Side-chain changes in a nanobody directed at a Corynebacterium Fic family protein

The target was a Fic family protein from Corynebacterium.

Target sequence: MLRGLPRDEFVSELAEFWGEINVIHPFREGNTRTQTVYFADLTRHAGYNLEPAAFLDAEVRDAFVAARFHSQDTGDNAKLAEVLNRIVR

Starting nanobody (VHH), numbered sequentially along the chain: QVQLQESGGGLVQAGGSLRLSCTTSGLTFRTAYLSWFRQAPGEEREFVGAIFGNIDNADYADSVKGRFTISRDNAKNTFYLQMNSLKTEDTAVYYCAALEFRLDSNPRYFRYWGQGTQVTVSS

Structure prediction before any mutation:
């Protein structure tokens, strides 16, 4: 089936994929812009929207950075999914 | 079927340059994370750098930053590793790899590897 995923499934899968990229090259705080541009494009292809400007909100940005470190340290992407669930439209 | 094939490896003097190519088939670049790894004898495979399929900016391991550059040509389904100021410690088998997100499959992402190309840097 070539239909897009329901939103909640898409967000969970997006978090898993984003977490896998962070494992390949453990990030430092300066890499968010490049990743957000890529993932915004991917999200649009899936039929949803993730505006890179969402990360200009300091609370969102800080939660996202913490979630990325948590994913890298533990392999658990749940915190990343929580942040993405707040900002994927 | 996704396939990745490296080319451009060889023997080069320290301080010299080489350009590796990774030619791909069956891969959708827009949804891919395109990367280079290397493995020296007796060592674990090490990340060298990566580029997203839709962005020109690349990320690099600290050991190669400033000396290596990754680029891509989406029309040719090919991405490159330009290696400058080569050192003997850059001697390794270099692998290209791709991580591709796919909405129409289960699982939703796949990792693919090339077969590797030898780079030997002599003093």
């Amino acid at each position: 089936m070539l239909r897009g995923l329901p939103r909640d499934e898409f967000v969970s899968e997006l978090a898993e994929f984003w977490g896998e990229i962070n494992v390949i090259h453990p990030f430092r705080e300066g890499n968010t812009r490049t990743q957000t541009v890529y993932f915004a494009d991917l999200t649009r292809h899936a039929g949803y929207n993730l505006e890179p400007a969402a990360f200009l909100d300091a609370e969102v940005r800080d939660a996202f950075v913490a979630a990325r470190f948590h994913s890298q340290d533990t392999g658990d992407n749940a915190k990343l999914a929580e942040v993405l669930n707040r900002i994927v439209r | 079927q996704v396939q990745l094939q490296e080319s451009g490896g060889g023997l080069v003097q320290a301080g010299g340059s080489l350009r590796l190519s990774c030619t791909t088939s069956g891969l959708t670049f827009r949804t891919a994370y395109l990367s280079w790894f290397r493995q020296a004898p007796g060592e674990e495979r090490e990340f060298v750098g990566a580029i997203f399929g839709n962005i020109d900016n690349a990320d690099y391991a600290d050991s190669v930053k400033g000396r290596f550059t990754i680029s891509r040509d989406n029309a040719k389904n090919t991405f490159y590793l330009q290696m400058n100021s080569l050192k003997t410690e850059d001697t390794a088998v270099y692998y290209c790899a791709a991580l591709e997100f796919r909405l129409d499959s289960n699982p939703r992402y796949f990792r693919y590897w090339g077969q590797g190309t030898q780079v030997t840097v002599s003093s």

All structures and effects on binding described here came from computation, and none was measured.

The first mutant, Tyr33Thr with Asn54Tyr, ranked far worse than the starting design, which remained the template (the best design so far). In CDR1, Tyr33 had rested against target Ile21 and Ile24, while Asn54 in CDR2 had met target Tyr38 and hydrogen-bonded to Asp41. The mutant could not be placed reliably, so loss of this hydrophobic cover and hydrogen bond was only a plausible explanation.

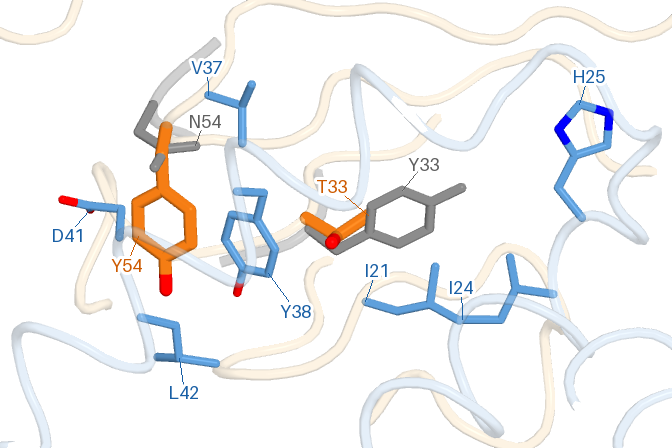
Asn54Tyr and Tyr33Thr, overlaid on the template's pose near target Ile21, Ile24, Tyr38 and Asp41, with old side chains gray, new ones orange and target residues blue. Each close-up shows one of several predicted models, with close polar atoms joined by dashes; the text follows the consensus of the predictions, so the two can differ.

Combining Phe101Tyr, Arg108Ser and Tyr109Val in CDR3 was predicted to impair binding. Phe101 had contacted target Glu13, Phe17 and Leu42, Arg108 had reached target Leu5 and Glu13, and Tyr109 had lain along target Glu16, Phe17 and Glu20. No dependable structure emerged, but the shorter side chains may have uncovered the helix, and the added hydroxyl may have suited its largely nonpolar surroundings poorly.

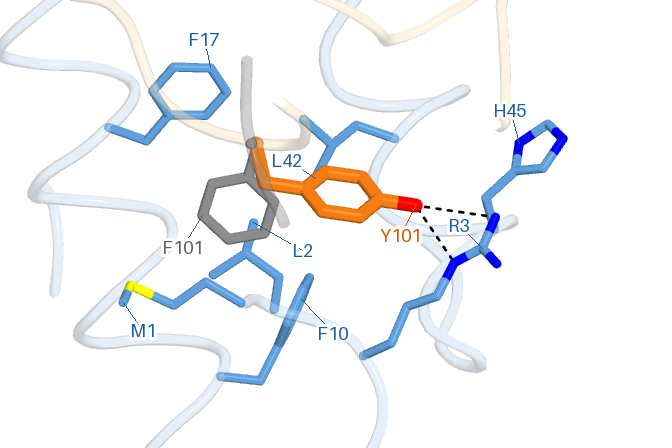
Phe101Tyr, shown with target Phe10, Phe17, Leu42 and His45.

With Asn57Leu and Leu103Trp, the nanobody ranked far worse. Asn57 in CDR2 had only grazed target Thr34, whereas Leu103 in CDR3 had sat against target Phe10 and Ala46. Tryptophan's fused rings may have fitted that site badly, although the new arrangement was uncertain and neither change was tested alone.

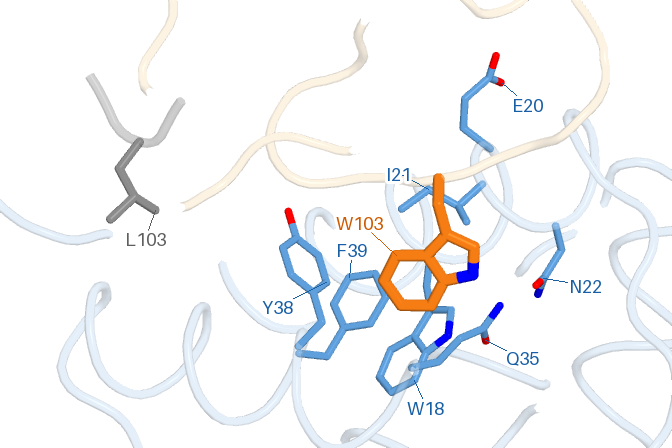
Leu103Trp, overlaid on the template's pose, with target Trp18, Ile21, Tyr38 and Phe39.

The Asp59Val and Leu99Val mutant ranked worse than the template. Asp59 in CDR2 had touched target His25 and hydrogen-bonded to Asn31, and Leu99 in CDR3 had leaned on target Phe17 and Glu20. Valine has less reach than leucine and no polar group, but without a trustworthy model it was unclear whether either difference mattered.

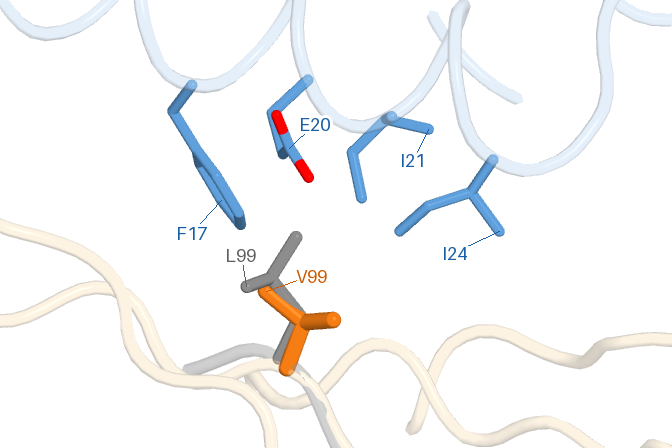
Leu99Val beside target Phe17, Glu20, Ile21 and Ile24.

Leu99Ala, Tyr109Phe and Arg111Asp were together predicted to impair binding. All the original CDR3 residues had contacted target Glu20, Arg111 through a salt bridge. The new contacts were unresolved. Aspartate would be expected to repel that glutamate, while alanine would leave little side chain to meet target Phe17.

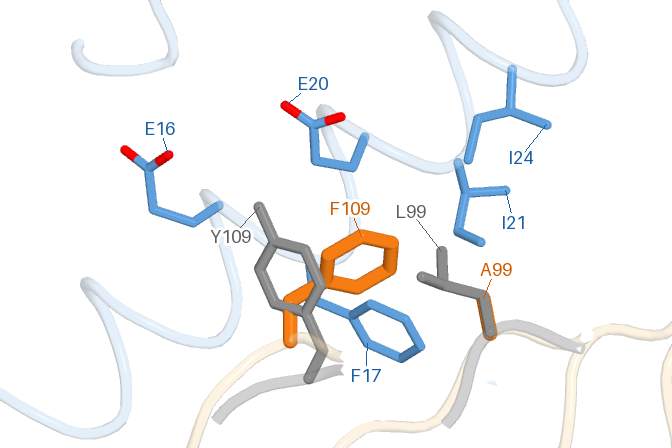
Tyr109Phe and Leu99Ala near target Glu16, Phe17 and Glu20.

A mutant carrying Leu99Tyr and Phe101Glu ranked far worse. Both original side chains had made nonpolar contact with target Phe17. Although no reliable complex was obtained, glutamate at 101 would bring a negative charge near target Glu13 and Leu42, and tyrosine at 99 might crowd the helix.

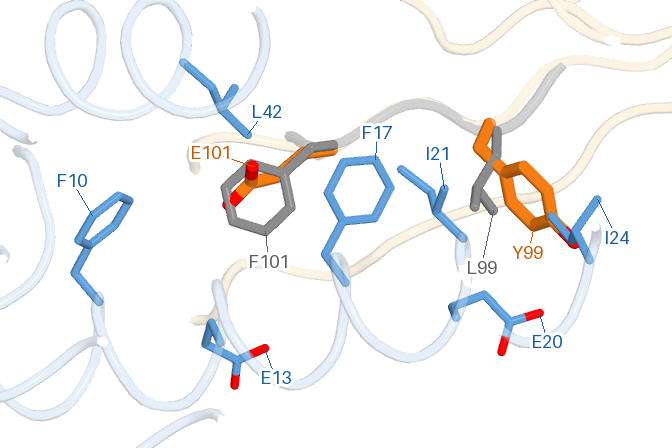
Phe101Glu and Leu99Tyr, overlaid on the template's pose, with target Glu13, Phe17, Glu20 and Leu42.

Tyr33His with Phe52Met left the ranking essentially unchanged, and the template was retained. His33 preserved the contacts with target Ile21 and Ile24 and added a hydrogen bond to His25. Met52 in CDR2 still met target Thr34, Gln35 and Tyr38 but no longer reached Ile21. Elsewhere, binder Asp59 gained a salt bridge to target Arg28, and binder Leu99 and Leu103 picked up target Ile21 and Leu2, respectively. Binder Arg30 lost its salt bridge to target Asp41, while binder Thr31 and Asn54 lost packing against target Leu42 and Tyr38. The gains and losses may have cancelled.

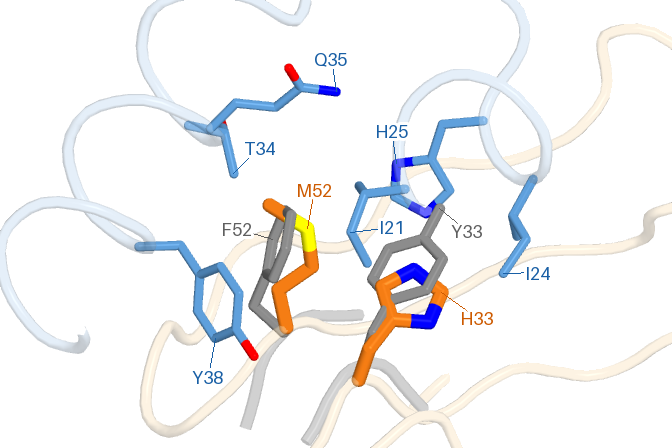
Phe52Met and Tyr33His among target Ile21, Ile24, His25, Thr34 and Tyr38.

Pairing Tyr33Arg with Phe101Leu was predicted to impair binding severely. The changes removed the rings that had covered target Ile21 and Ile24 on one side and Phe17 and Leu42 on the other. A charge beside the isoleucines and a smaller side chain at 101 were both possible causes, though the binding geometry remained uncertain.

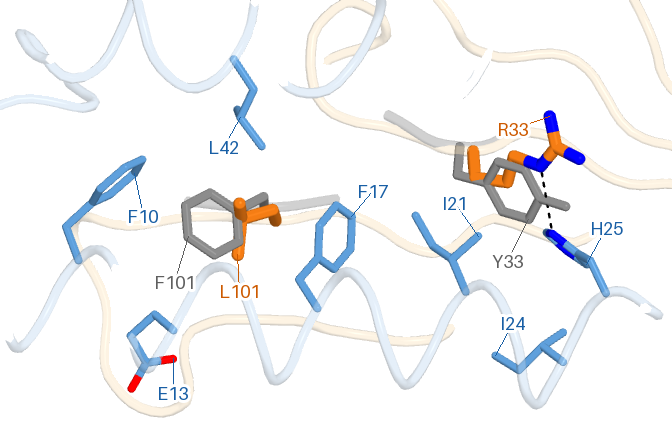
Phe101Leu and Tyr33Arg with target Phe17, Ile21, Ile24 and Leu42.

The triple mutant Leu99Phe, Phe101Gln and Tyr109Glu ranked far worse. It altered the CDR3 residues surrounding target Phe17 and gave no well-defined complex. Glutamine probably offered poorer hydrophobic contact than phenylalanine, and glutamate at 109 would have faced the like charges of target Glu16 and Glu20.

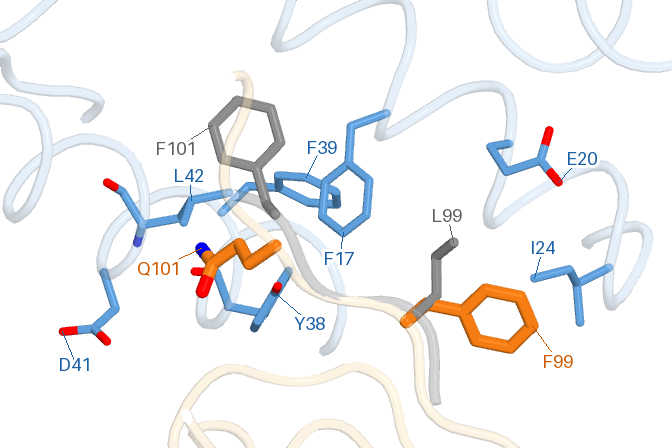
Phe101Gln and Leu99Phe, overlaid on the template's pose, with target Phe17, Glu20, Tyr38 and Leu42.

When Asn54Tyr was combined with Arg108Tyr, the design ranked far worse. The changes removed the amide that had bonded to target Asp41 and a positive charge beside target Glu13, and the tyrosines could not be located with confidence. Both mutants containing Asn54Tyr had fared very poorly, which suggested, without proving, that a small polar residue suited position 54.

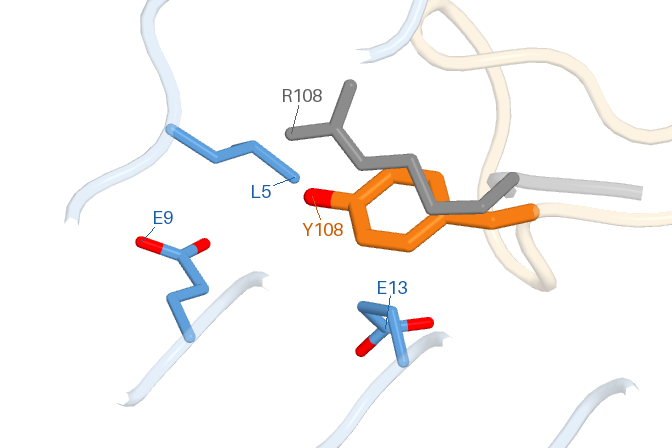
Arg108Tyr beside target Leu5, Glu9 and Glu13.

Phe101Tyr and Leu103Phe were predicted to impair binding greatly. The original pair had occupied a hydrophobic patch formed by target Phe10, Phe17, Leu42 and Ala46. The mutant's orientation was uncertain, but its result was consistent with a hydroxyl being unwelcome at 101. The part played by Phe103 could not be separated.

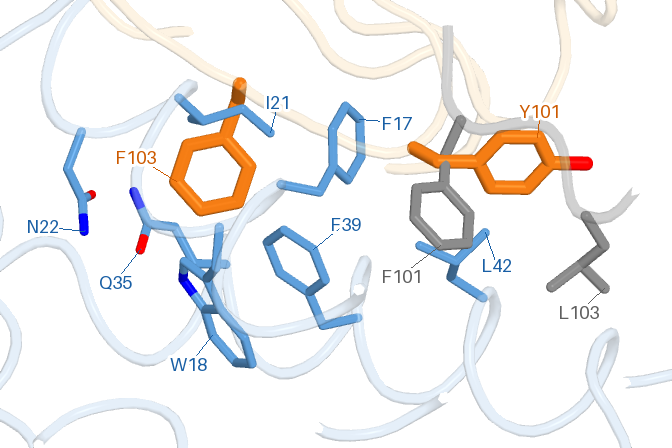
Phe101Tyr and Leu103Phe, overlaid on the template's pose, with target Phe17, Ile21, Phe39 and Leu42.

Thr31Lys together with Phe101Ser ranked worse. Thr31 in CDR1 had touched target Leu42 and made a backbone hydrogen bond to target Tyr38. No firm model showed where the lysine went, and serine was presumably too small and polar to replace the ring between target Phe17 and Leu42.

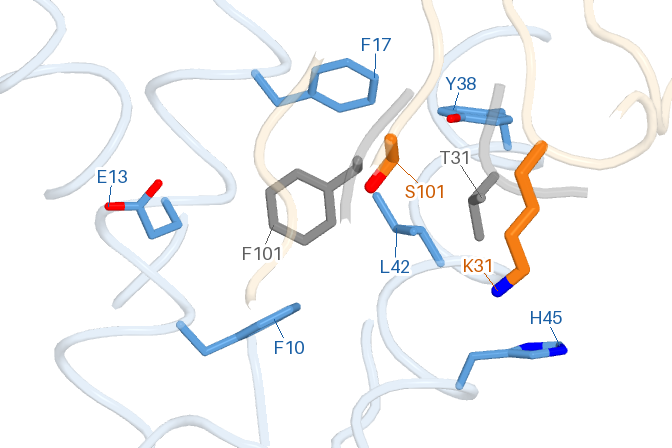
Phe101Ser and Thr31Lys near target Phe17, Tyr38, Leu42 and His45.

Introducing Tyr33Ile and Phe52Asn was predicted to impair binding. Both rings had met target Ile21, and Phe52 had also lain against target Thr34, Gln35 and Tyr38. The new contacts could not be established. Since histidine and methionine had been tolerated together here, the branched isoleucine or the short, polar asparagine may have covered this surface less well.

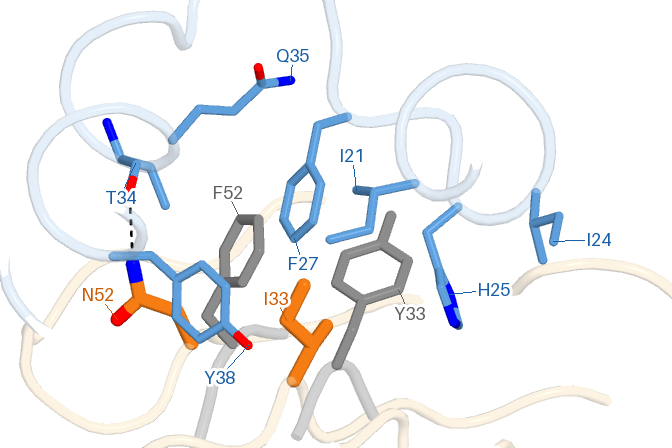
Phe52Asn and Tyr33Ile with target Ile21, Ile24, Gln35 and Tyr38.

The Asn57Thr and Pro107Tyr mutant ranked better and became the template. Thr57, like the asparagine before it, only brushed target Thr34. Pro107 in CDR3 had made no consistent contact, whereas Tyr107 settled against target Phe10 and Glu13. This added aromatic surface was the likelier source of the gain, although the changes were not tested separately.

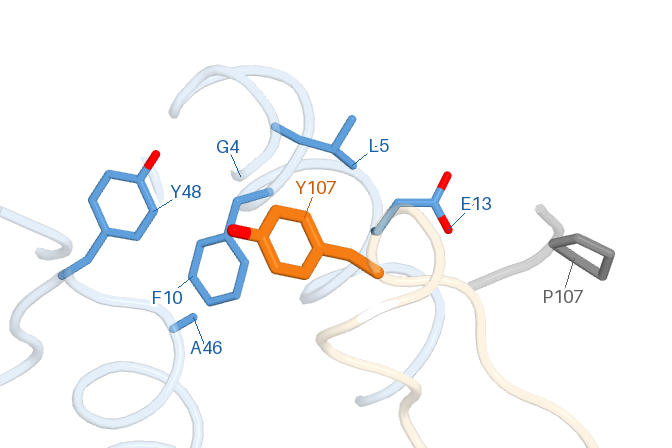
Pro107Tyr, with the earlier binder overlaid on the new pose, near target Phe10, Glu13 and Ala46.

On this template, Thr31His with Asp59Ser was predicted to improve binding, and both changes were carried forward. His31 kept the backbone hydrogen bond to target Tyr38 and the contact with Leu42, and its ring also reached target His45. Ser59 gave up the hydrogen bonds that aspartate had made in this template to target His25 and Asn31, suggesting that they were dispensable. In CDR3, Arg108 gained a salt bridge to target Glu13, and Tyr109 gained packing and a backbone hydrogen bond to the same residue, while Leu99 lost contact with target Ile24.

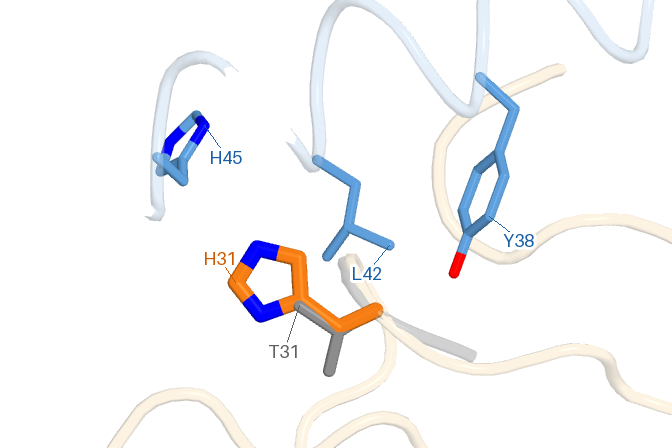
Thr31His beside target Tyr38, Leu42 and His45.

Adding Ile55Leu, Leu103Tyr and Asn106Gly gave a mutant that ranked better and replaced the template. Leu103 had by then lain against target Leu42, His45 and Ala46. Tyr103 retained these contacts and hydrogen-bonded to the backbone of Leu42, using a hydroxyl that leucine and the earlier phenylalanine lacked. Leu55 in CDR2 met target Thr34, Val37 and Tyr38 as isoleucine had, and position 106 still made no lasting contact. Binder Ala32 gained a backbone hydrogen bond to target Tyr38, and binder Leu99 and Tyr107 reached target Ile24 and Ala46, respectively. Binder Arg30 left target His45, and the Arg108 salt bridge disappeared. The new hydrogen bonds may have helped, as might a more flexible loop at Gly106.

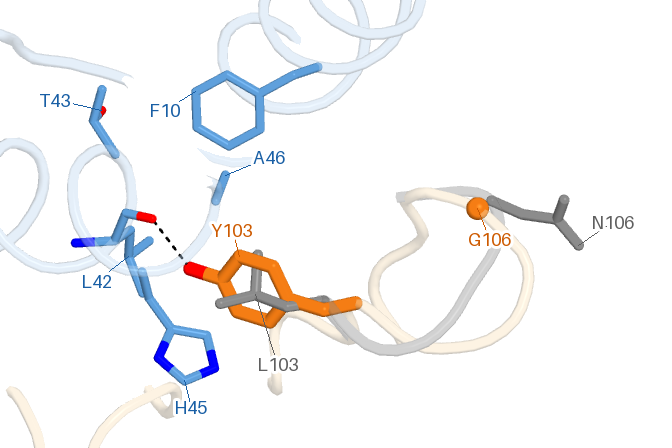
Leu103Tyr and Asn106Gly with target Phe10, Leu42, His45 and Ala46.

His31Tyr, Tyr33Leu and Arg108His together ranked worse and were not kept. Tyr31 preserved the histidine's contacts and added a hydrogen bond to target His45, while His108, like the arginine, made only marginal contact with target Glu13. Leu33 still met target Ile21 but lost Ile24, and binder Phe101 lost target Leu14. The reduced hydrophobic contact may have outweighed the added bond.

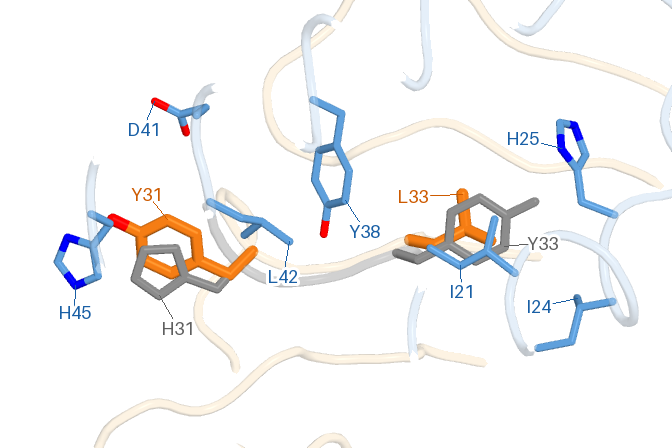
His31Tyr and Tyr33Leu near target Ile21, Ile24, Tyr38 and His45.

The best design overall carried Thr31His, Ile55Leu, Asn57Thr, Asp59Ser, Leu103Tyr, Asn106Gly and Pro107Tyr. It ranked far better than the starting nanobody, and its interface was predicted with confidence.

Final sequence: QVQLQESGGGLVQAGGSLRLSCTTSGLTFRHAYLSWFRQAPGEEREFVGAIFGNLDTASYADSVKGRFTISRDNAKNTFYLQMNSLKTEDTAVYYCAALEFRYDSGYRYFRYWGQGTQVTVSS

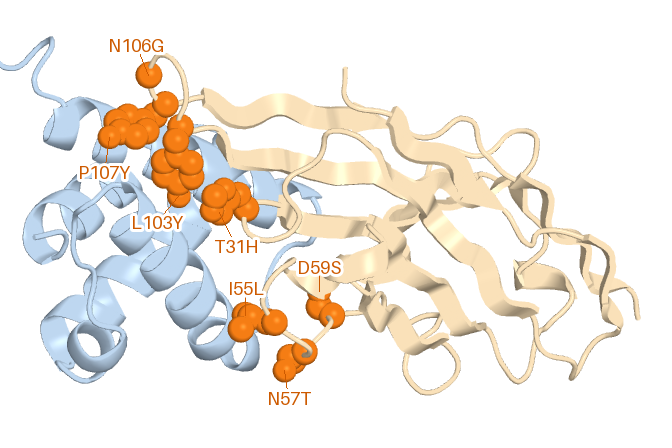
The whole final complex, with the target pale blue, the binder pale orange and side chains that differ from the start as orange spheres.

Overall, the predictions favored broad aromatic and aliphatic coverage of the target's helices, supported by polar contacts. In CDR3, this meant Leu99, Phe101 and Tyr109 around target Phe17, a tyrosine at 107 against target Phe10 and Glu13, and a tyrosine at 103 able to bond to the backbone of target Leu42. In CDR1 and CDR2, it meant histidine at 31 near target His45, a ring at 33 spanning target Ile21 and Ile24, and nonpolar side chains at 52 and 55 beside target Tyr38, which also bonded to the CDR1 backbone. Framework Phe47 covered target Ile24 and His25. Binder Arg30 and Asn54 paired with target Asp41, and binder Arg111 with target Glu20.

The predictions disfavored mutants that replaced Phe101 or Leu99, put acidic residues in CDR3 opposite the target's glutamates, removed the ring at 33 or placed tyrosine at 54. Because every mutant combined several changes, these preferences for individual positions remained inferences.